The target is 1,4-alpha-glucan branching enzyme, or possibly just one domain of it, and the binder was a nanobody. Both chains are numbered sequentially, without an antibody numbering scheme.

Target sequence: MSDARTTTDHDEIRRWAEARGGHPAAVKATHKGGDAGILRIDFDDGEPDPGLERISWEDFFRKFDETAIAFLHQDKTADGKTSRFFKFVRREEG

Starting nanobody: EVQLVESGGGLVQAGGSLRLSCVASGIIDDSTLMAWYRQPPGNERDWVATIFYDLAYYADSVKGRFTVSRDNAKNTLYLQMNSLEPEDTATYYCWDYDRRIWGQGTLVTVSS

Predicted starting complex, target first:
Amino acid sequence: MSDARTTTDHDEIRRWAEARGGHPAAVKATHKGGDAGILRIDFDDGEPDPGLERISWEDFFRKFDETAIAFLHQDKTADGKTSRFFKFVRREEG
Amino acid sequence: EVQLVESGGGLVQAGGSLRLSCVASGIIDDSTLMAWYRQPPGNERDWVATIFYDLAYYADSVKGRFTVSRDNAKNTLYLQMNSLEPEDTATYYCWDYDRRIWGQGTLVTVSS
């Protein structure tokens, strides 16, 4: 079973990313002062997103919580390989 | 397999306007993190604008002149470009962060 999961748990997100060689990052042009900007995960040996700048997990999670988003991630691809698929979605108001 | 196709580029005089379209062959919705980038001749691809739900973000160089929008019913991302300057000359690309796919680009030339 390799279904995608959605989480707001910082430790889960960090563990998922680090297990895959992923680092917290932002789109460089949007990262100004104390604002992390548009958040991404930057993978060491993956196909890169354009124009990323690595940031601290502290800054990443501060912006993550401030924006009230959640992290949707896939652990395994359909053929059983480690997946690097992720996206951000808005948290449900509950 | 989703593809992105840009259109609407062309030659325009400084001070003019253009509207670019990016049509996705698959479904896009509010949660799809999408952006416009541009590559000026001989330069790197630069970020222009990003849209996420009802939030829009702009590079300082285009703020107040460009507007990004999305029509999910048409699977289309738009870039309205007003008050164009020669420095806006570039190939404009649509980018889907979630799928990590680029469009083929549409050339905008702003003449003085």
């Amino acid at each position: 079973m390799s279904d995608a999961r959605t989480t707001t748990d910082h430790d889960e997100i960090r563990r998922w990313a680090e297990a895959r060689g992923g680092h917290p990052a932002a789109v460089k042009a949007t990262h100004k002062g104390g604002d992390a900007g548009i958040l991404r995960i930057d993978f060491d040996d993956g196909e890169p997103d354009p124009g990323l700048e690595r940031i601290s997990w502290e800054d990443f999670f501060r912006k993550f919580d401030e924006t009230a988003i959640a992290f949707l991630h896939q652990d395994k691809t359909a053929d059983g390989k480690t997946s690097r698929f992720f996206k951000f979605v808005r948290r449900e108001e509950g | 397999e989703v593809q992105l196709v840009e259109s609407g580029g062309g030659l325009v005089q400084a001070g003019g306007s253009l509207r670019l379209s990016c049509v996705a062959s698959g479904i896009i919705d509010d949660s799809t993190l999408m952006a416009w980038y541009r590559q000026p001749p001989g330069n790197e691809r630069d970020w222009v604008a990003t849209i996420f739900y009802d939030l829009a973000y702009y590079a300082d160089s285009v703020k107040g002149r460009f507007t990004v929008s999305r029509d999910n019913a048409k699977n289309t991302l738009y870039l309205q470009m007003n008050s164009l300057e020669p420095e806006d000359t570039a190939t404009y690309y649509c980018w889907d962060y979630d799928r990590r796919i680029w469009g083929q680009g549409t050339l905008v030339t702003v003449s003085s």

The site on the target combined hydrophobic side chains, among them Val27, Ile38, Ile69, Phe88 and Val89, with the basic Lys32, Arg40, Lys87 and Arg90. Much of it lay on strands, while Ala29 and Thr30 were helical and Asp49 and Pro50 sat in a loop. All structures and binding effects described here came from computation, and none is an experimental measurement.

Each design was made from, and compared with, the best one so far, called the template. Edited residues always belong to the nanobody.

The first design, Phe52Tyr+Asp54Glu, altered CDR2, where Phe52 rested against the target's Ile69, Phe88 and Val89 and Asp54 formed a salt bridge with its Arg90. The pair was predicted to be harmless but no real gain, and the template stayed. Tyr52 lay against Ile38 instead and hydrogen-bonded to the Phe88 backbone, while Glu54 kept the bridge. Elsewhere, the binder's Asp29 gained a bridge to Lys87 and its Asp60 lost one to Lys32, so gains and losses may have cancelled.

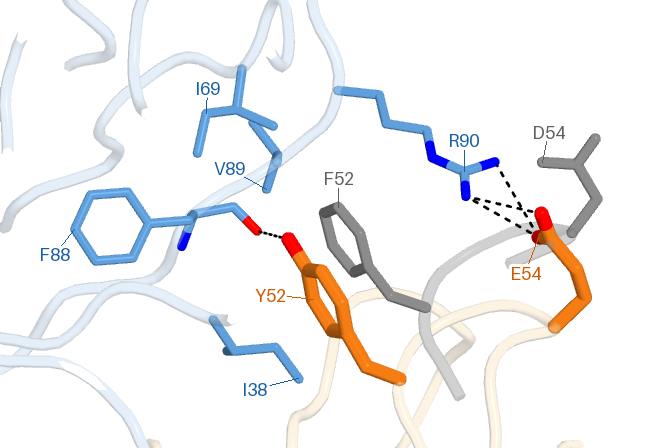
Phe52Tyr+Asp54Glu near Ile38, Ile69, Phe88, Val89 and Arg90, with old side chains gray, new ones orange and target residues blue. These views use one predicted model apiece and draw its polar contacts as dashes; a bond that most other predictions lack is treated as absent in the text.

Tyr53His+Arg100His involved two loops. In CDR2, Tyr53 lay against the target's Val89 and Arg90 and hydrogen-bonded to the Arg90 backbone. In CDR3, Arg100 paired with the target's Asp49 but sat near the like charge of Arg40. Predicted binding weakened greatly, and the nanobody could not be placed reliably. Histidine is smaller than either residue and mostly neutral, so it may have replaced neither the broad ring nor the charge.

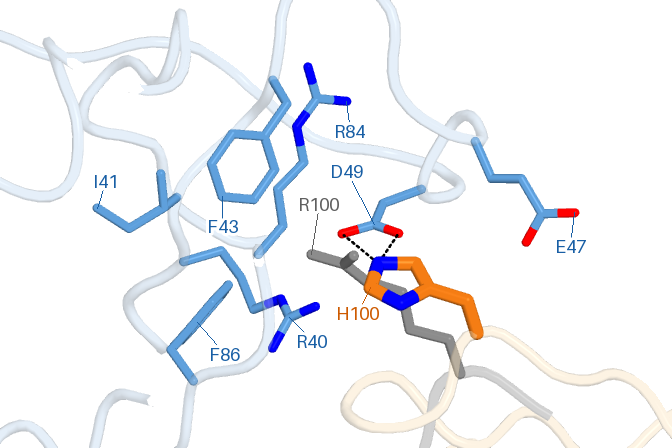
Arg100His with target residues including Arg40, Glu47, Asp49 and Phe86.

Thr50Phe+Tyr57Trp enlarged two CDR2 residues that both touched the target's Ile38. This was predicted to be harmful. Phe50 reached Val27 and Trp57 reached Thr30, both still meeting Ile38, but the binder's Tyr37 and Trp95 lost the target's Pro50, and its Tyr97 lost a backbone hydrogen bond to Arg40. The added bulk probably pushed the neighbouring surfaces apart.

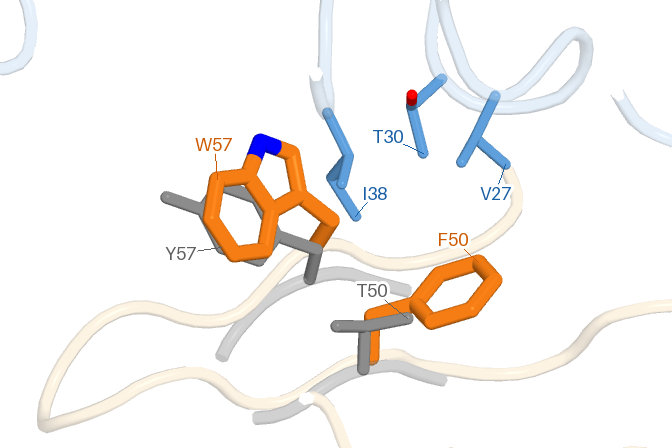
Thr50Phe+Tyr57Trp beside the target's Val27, Thr30 and Ile38.

In CDR1, Ser31Lys replaced a small residue that hydrogen-bonded to the target's Lys87. The edit was predicted to weaken binding severely. Lys31 lay against Val89, and the hydrogen bond was gone. A long, positive side chain was probably a poor neighbour for Lys87.

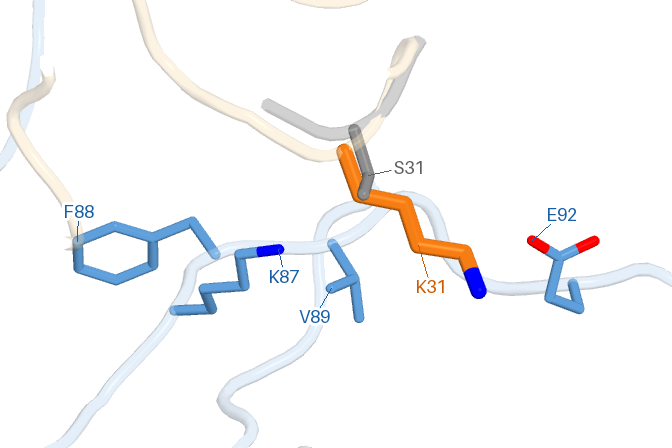
Ser31Lys with the target's Lys87, Phe88, Val89 and Glu92.

Tyr53Gln exchanged the ring that covered the target's Val89 and Arg90 for an amide. A large loss of binding was predicted, with no dependable model of the complex. Glutamine can form hydrogen bonds, but it likely lacked the broad surface needed to cover valine and the arginine's aliphatic stem.

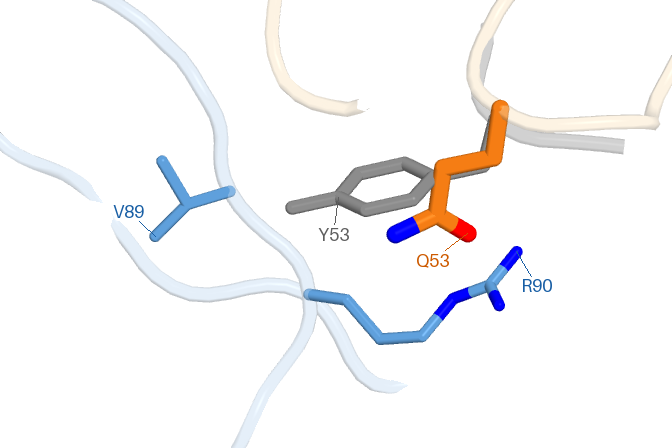
Tyr53Gln laid onto the template's pose, next to the target's Val89 and Arg90.

Thr50Trp+Phe52Val enlarged the residue on the target's Ile38 and shrank the one on Ile69, Phe88 and Val89. The combination was predicted to be very harmful, and its binding position was uncertain. Crowding at position 50, lost hydrophobic contact at 52, or both could have been responsible.

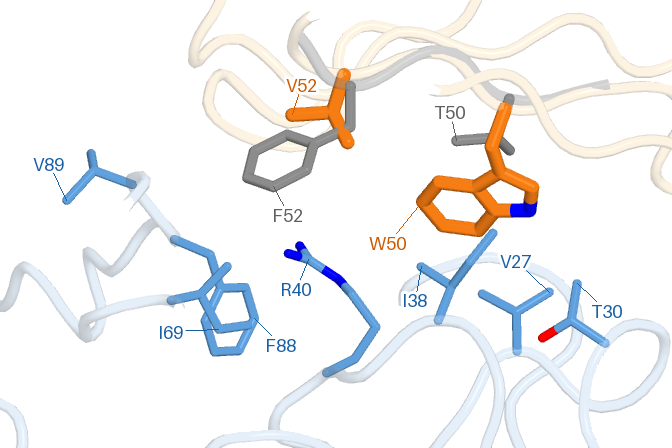
Thr50Trp+Phe52Val laid onto the template's pose, among target residues including Ile38, Ile69, Phe88 and Val89.

Phe52Tyr+Asp54Phe again added a hydroxyl to the ring by the target's Phe88, this time with an aromatic replacing the acid that paired with Arg90. Predicted binding fell steeply, and no convincing arrangement emerged. Since Tyr52 had been tolerated alongside Glu54, the comparison pointed to position 54, which probably needed its negative charge.

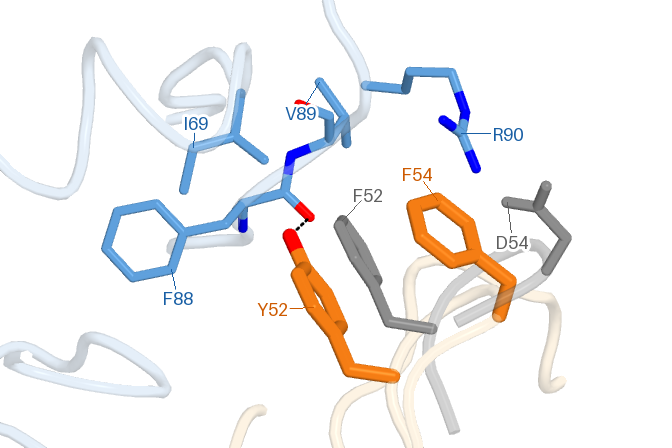
Phe52Tyr+Asp54Phe with the target's Ile69, Phe88, Val89 and Arg90.

Next came Leu33Gln+Tyr97Phe. Leu33 in CDR1 only grazed the target's Ile38 and Arg40, while Tyr97 in CDR3 rested on Val27 and Arg40, with a backbone hydrogen bond to the latter. The pair was predicted to strengthen binding and became the template. Phe97 kept those contacts, Gln33 just brushed Ile38, and the binder's Arg100 settled against Asp49. Such small changes did not clearly explain the gain, and neither edit could be credited alone.

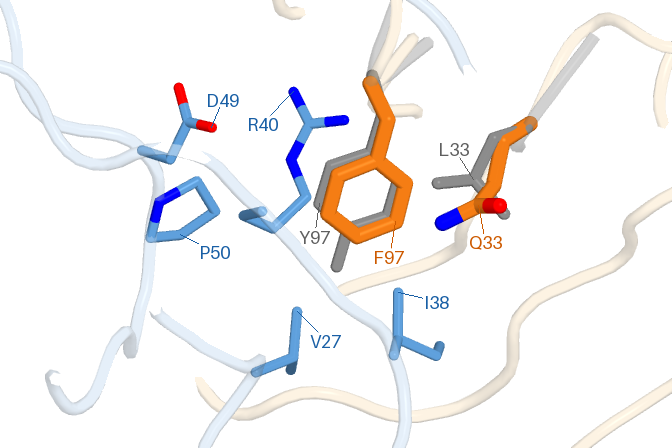
Leu33Gln+Tyr97Phe near the target's Val27, Ile38, Arg40, Asp49 and Pro50.

Asp54Tyr+Phe97Tyr replaced the salt-bridge partner of the target's Arg90 and restored the hydroxyl on the ring over Val27 and Arg40. This was predicted to weaken binding. Tyr54 found no lasting contact, whereas Tyr97 made the same ones as phenylalanine. The binder's Gln33 and Asp98 gained polar contacts with Arg40, but its Trp95 lost Asp49. The missing Arg90 bridge was a likely cause, though the hydroxyl may have contributed.

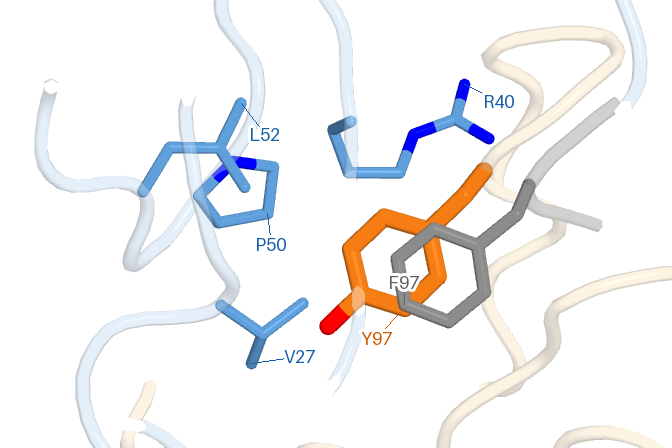
Phe97Tyr with the target's Val27, Arg40, Pro50 and Leu52.

Asp98Glu lengthened a CDR3 acid that lay against the target's Lys87 and formed a salt bridge with it. The edit was predicted to be harmful. Glu98 kept both interactions, and the binder's Gln33 added a hydrogen bond to Arg40, so the contacts did not explain the loss. Perhaps the longer, more flexible side chain fitted less well.

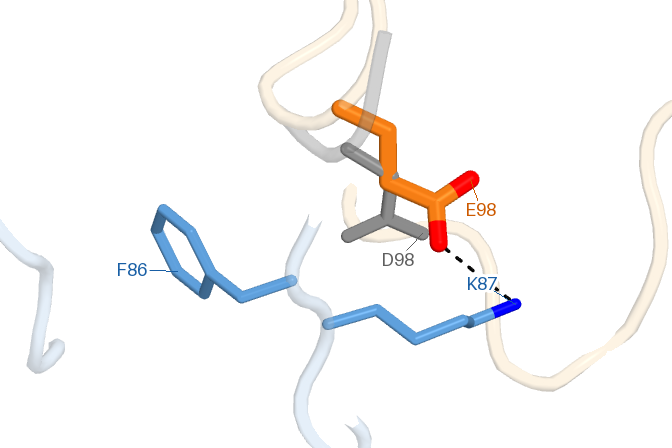
Asp98Glu beside the target's Phe86 and Lys87.

Asp98Leu made the same partner of Lys87 hydrophobic. Here binding was predicted to weaken greatly. Leu98 turned to the target's Phe85, and although the binder's Asp29 picked up a bridge to Lys87 and its Gln33 bonded to Arg40, these did not compensate. Together, the two edits suggested that both charge and length mattered at position 98.

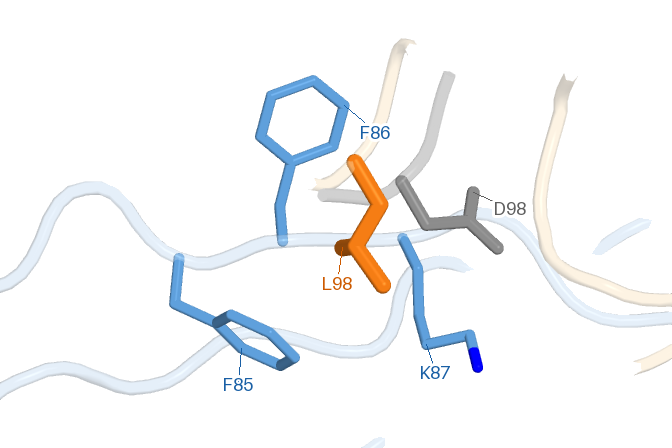
Asp98Leu beside the target's Phe85, Phe86 and Lys87.

Tyr53Leu put an aliphatic side chain in place of the ring on the target's Val89 and Arg90. Weaker binding was predicted. Leu53 still touched Arg90 but lost Val89 and the backbone hydrogen bond. CDR1 contacts shifted too: Asp30 paired with Arg90, Ser31 traded Lys87 for Val89, and Gln33 bonded to the target's Leu39 backbone. Leucine seemed to supply only part of what tyrosine offered.

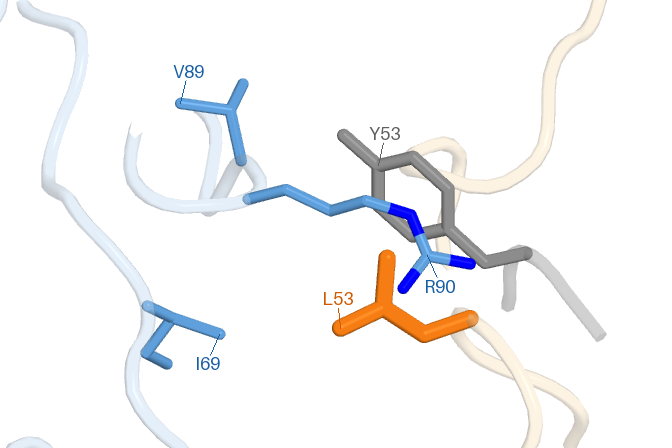
Tyr53Leu with the target's Ile69, Val89 and Arg90.

Ser31Arg+Arg100Leu changed the serine bonded to the target's Lys87 and the arginine that paired with Asp49 near Arg40. The design was predicted to be much weaker at binding, with no trustworthy placement. Arg31 likely repeated the problem of Lys31, and Leu100 could not form a salt bridge, but their shares could not be separated.

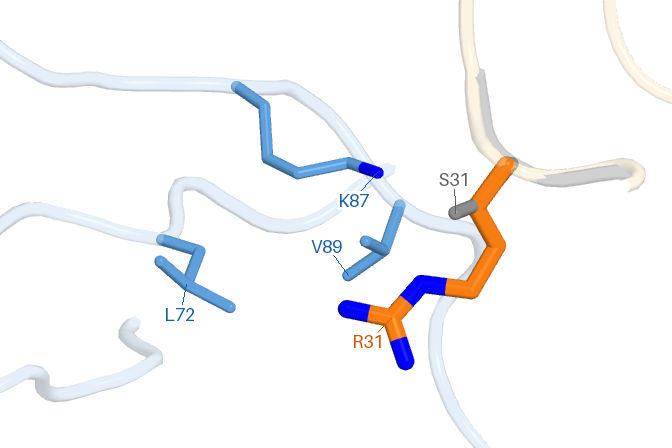
Ser31Arg laid onto the template's pose, near the target's Leu72, Lys87 and Val89.

Asp29Leu altered a CDR1 residue that made only glancing contact with the target's Lys87. It was predicted to be very harmful, and the complex could not be modelled with confidence. So light a contact hardly explained this. The aspartate may have supported the loop's shape or offered longer-range attraction to the lysine.

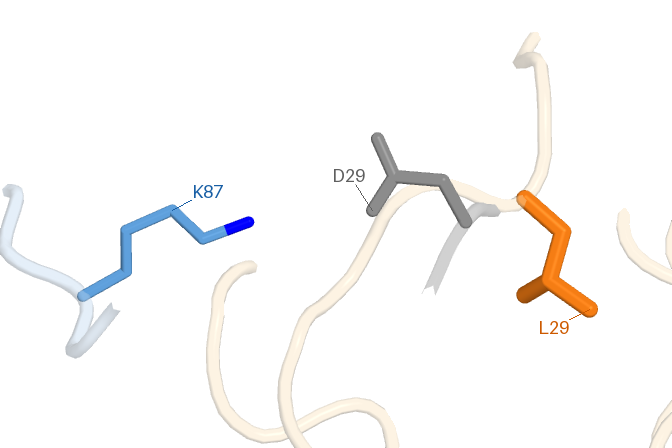
Asp29Leu laid onto the template's pose, beside the target's Lys87.

Thr50Ser removed a methyl group from a CDR2 residue resting on the target's Ile38. The edit was predicted to be helpful and joined Gln33 and Phe97 in the template. Ser50 scarcely reached Ile38, but the binder's Phe97 now lay against it. A smaller residue probably let the surfaces settle together, consistent with the poor showing of designs carrying Phe50 or Trp50.

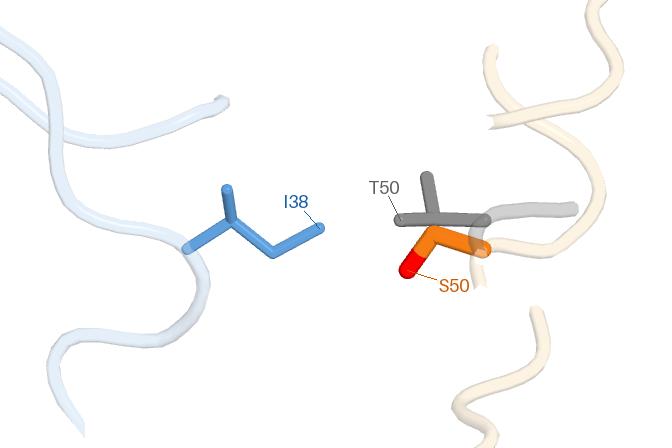
Thr50Ser next to the target's Ile38.

Ser31Tyr+Phe52Leu put a ring in place of the serine bonded to the target's Lys87 and removed the ring lying on Ile69, Phe88 and Val89. The pair was predicted to weaken binding sharply, and no reliable docking position was found. Tyrosine may have been too large for position 31, as lysine and arginine may have been, and leucine may have covered too little of the hydrophobic patch. Either edit, or both, could have caused the loss.

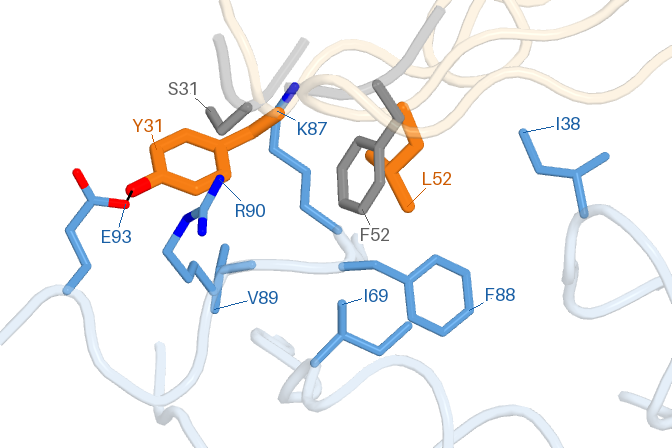
Ser31Tyr+Phe52Leu among target residues including Ile69, Lys87, Phe88 and Val89.

Leu55Ser+Tyr57Phe changed two CDR2 residues that had no persistent target contact in this template, Tyr57 having lost its earlier hold on Ile38. The pair was predicted to strengthen binding and was kept. Ser55 lightly brushed the target's Arg90, and Phe57 remained without a steady partner. The contacts did not account for the gain, which may have come from the loop's shape.

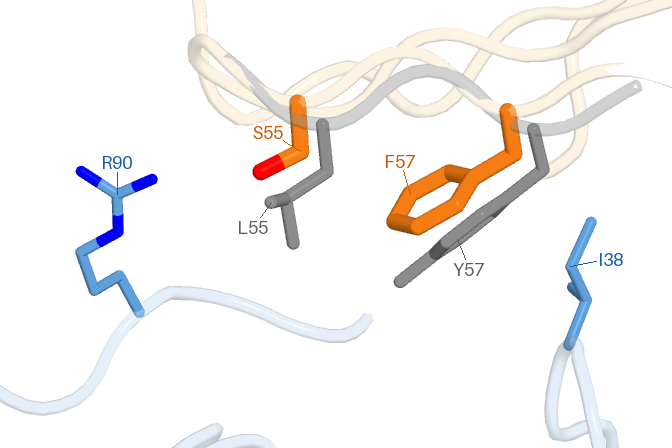
Leu55Ser+Tyr57Phe near the target's Ile38 and Arg90.

That last design was the best overall, carrying Leu33Gln+Thr50Ser+Leu55Ser+Tyr57Phe+Tyr97Phe. It was predicted to bind far better than the starting nanobody, and its interface was modelled with confidence.

Final nanobody: EVQLVESGGGLVQAGGSLRLSCVASGIIDDSTQMAWYRQPPGNERDWVASIFYDSAFYADSVKGRFTVSRDNAKNTLYLQMNSLEPEDTATYYCWDFDRRIWGQGTLVTVSS

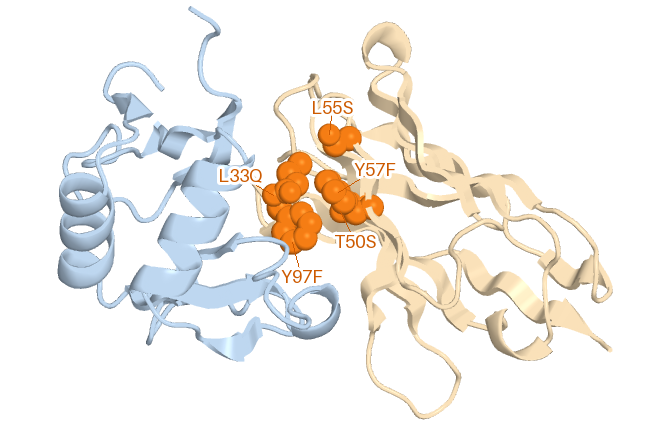
The whole final complex, with the target pale blue, the nanobody pale orange and the side chains that differ from the start as orange spheres.

For this target, the predictions favoured aromatic rings on the hydrophobic surfaces: the binder's Phe52 on Ile69, Phe88 and Val89, its Tyr53 on Val89 and Arg90, and its Phe97 on Val27, Ile38 and Arg40. They also favoured matched charges, with an acid at position 54 for Arg90 and specifically aspartate at 98 for Lys87. Asp29 was worth keeping, and probably Arg100 opposite the target's Asp49, though Arg100 was never edited alone. Small serines suited position 31, beside Lys87, and position 50, beside Ile38. Gln33, Ser55 and Phe57 belonged to improved designs but were not tested singly.

The rest of the interface was never edited: the binder's Tyr37, Trp95 and Trp102 on the target's Pro50, its Trp47 on Ala29, Thr30 and Ile38, and its Asp60 paired with Lys32. The predictions argued against bulk at 50, large or positive side chains at 31, smaller replacements for the rings at 52 and 53, and hydrophobic residues in place of the acids at 29, 54 and 98.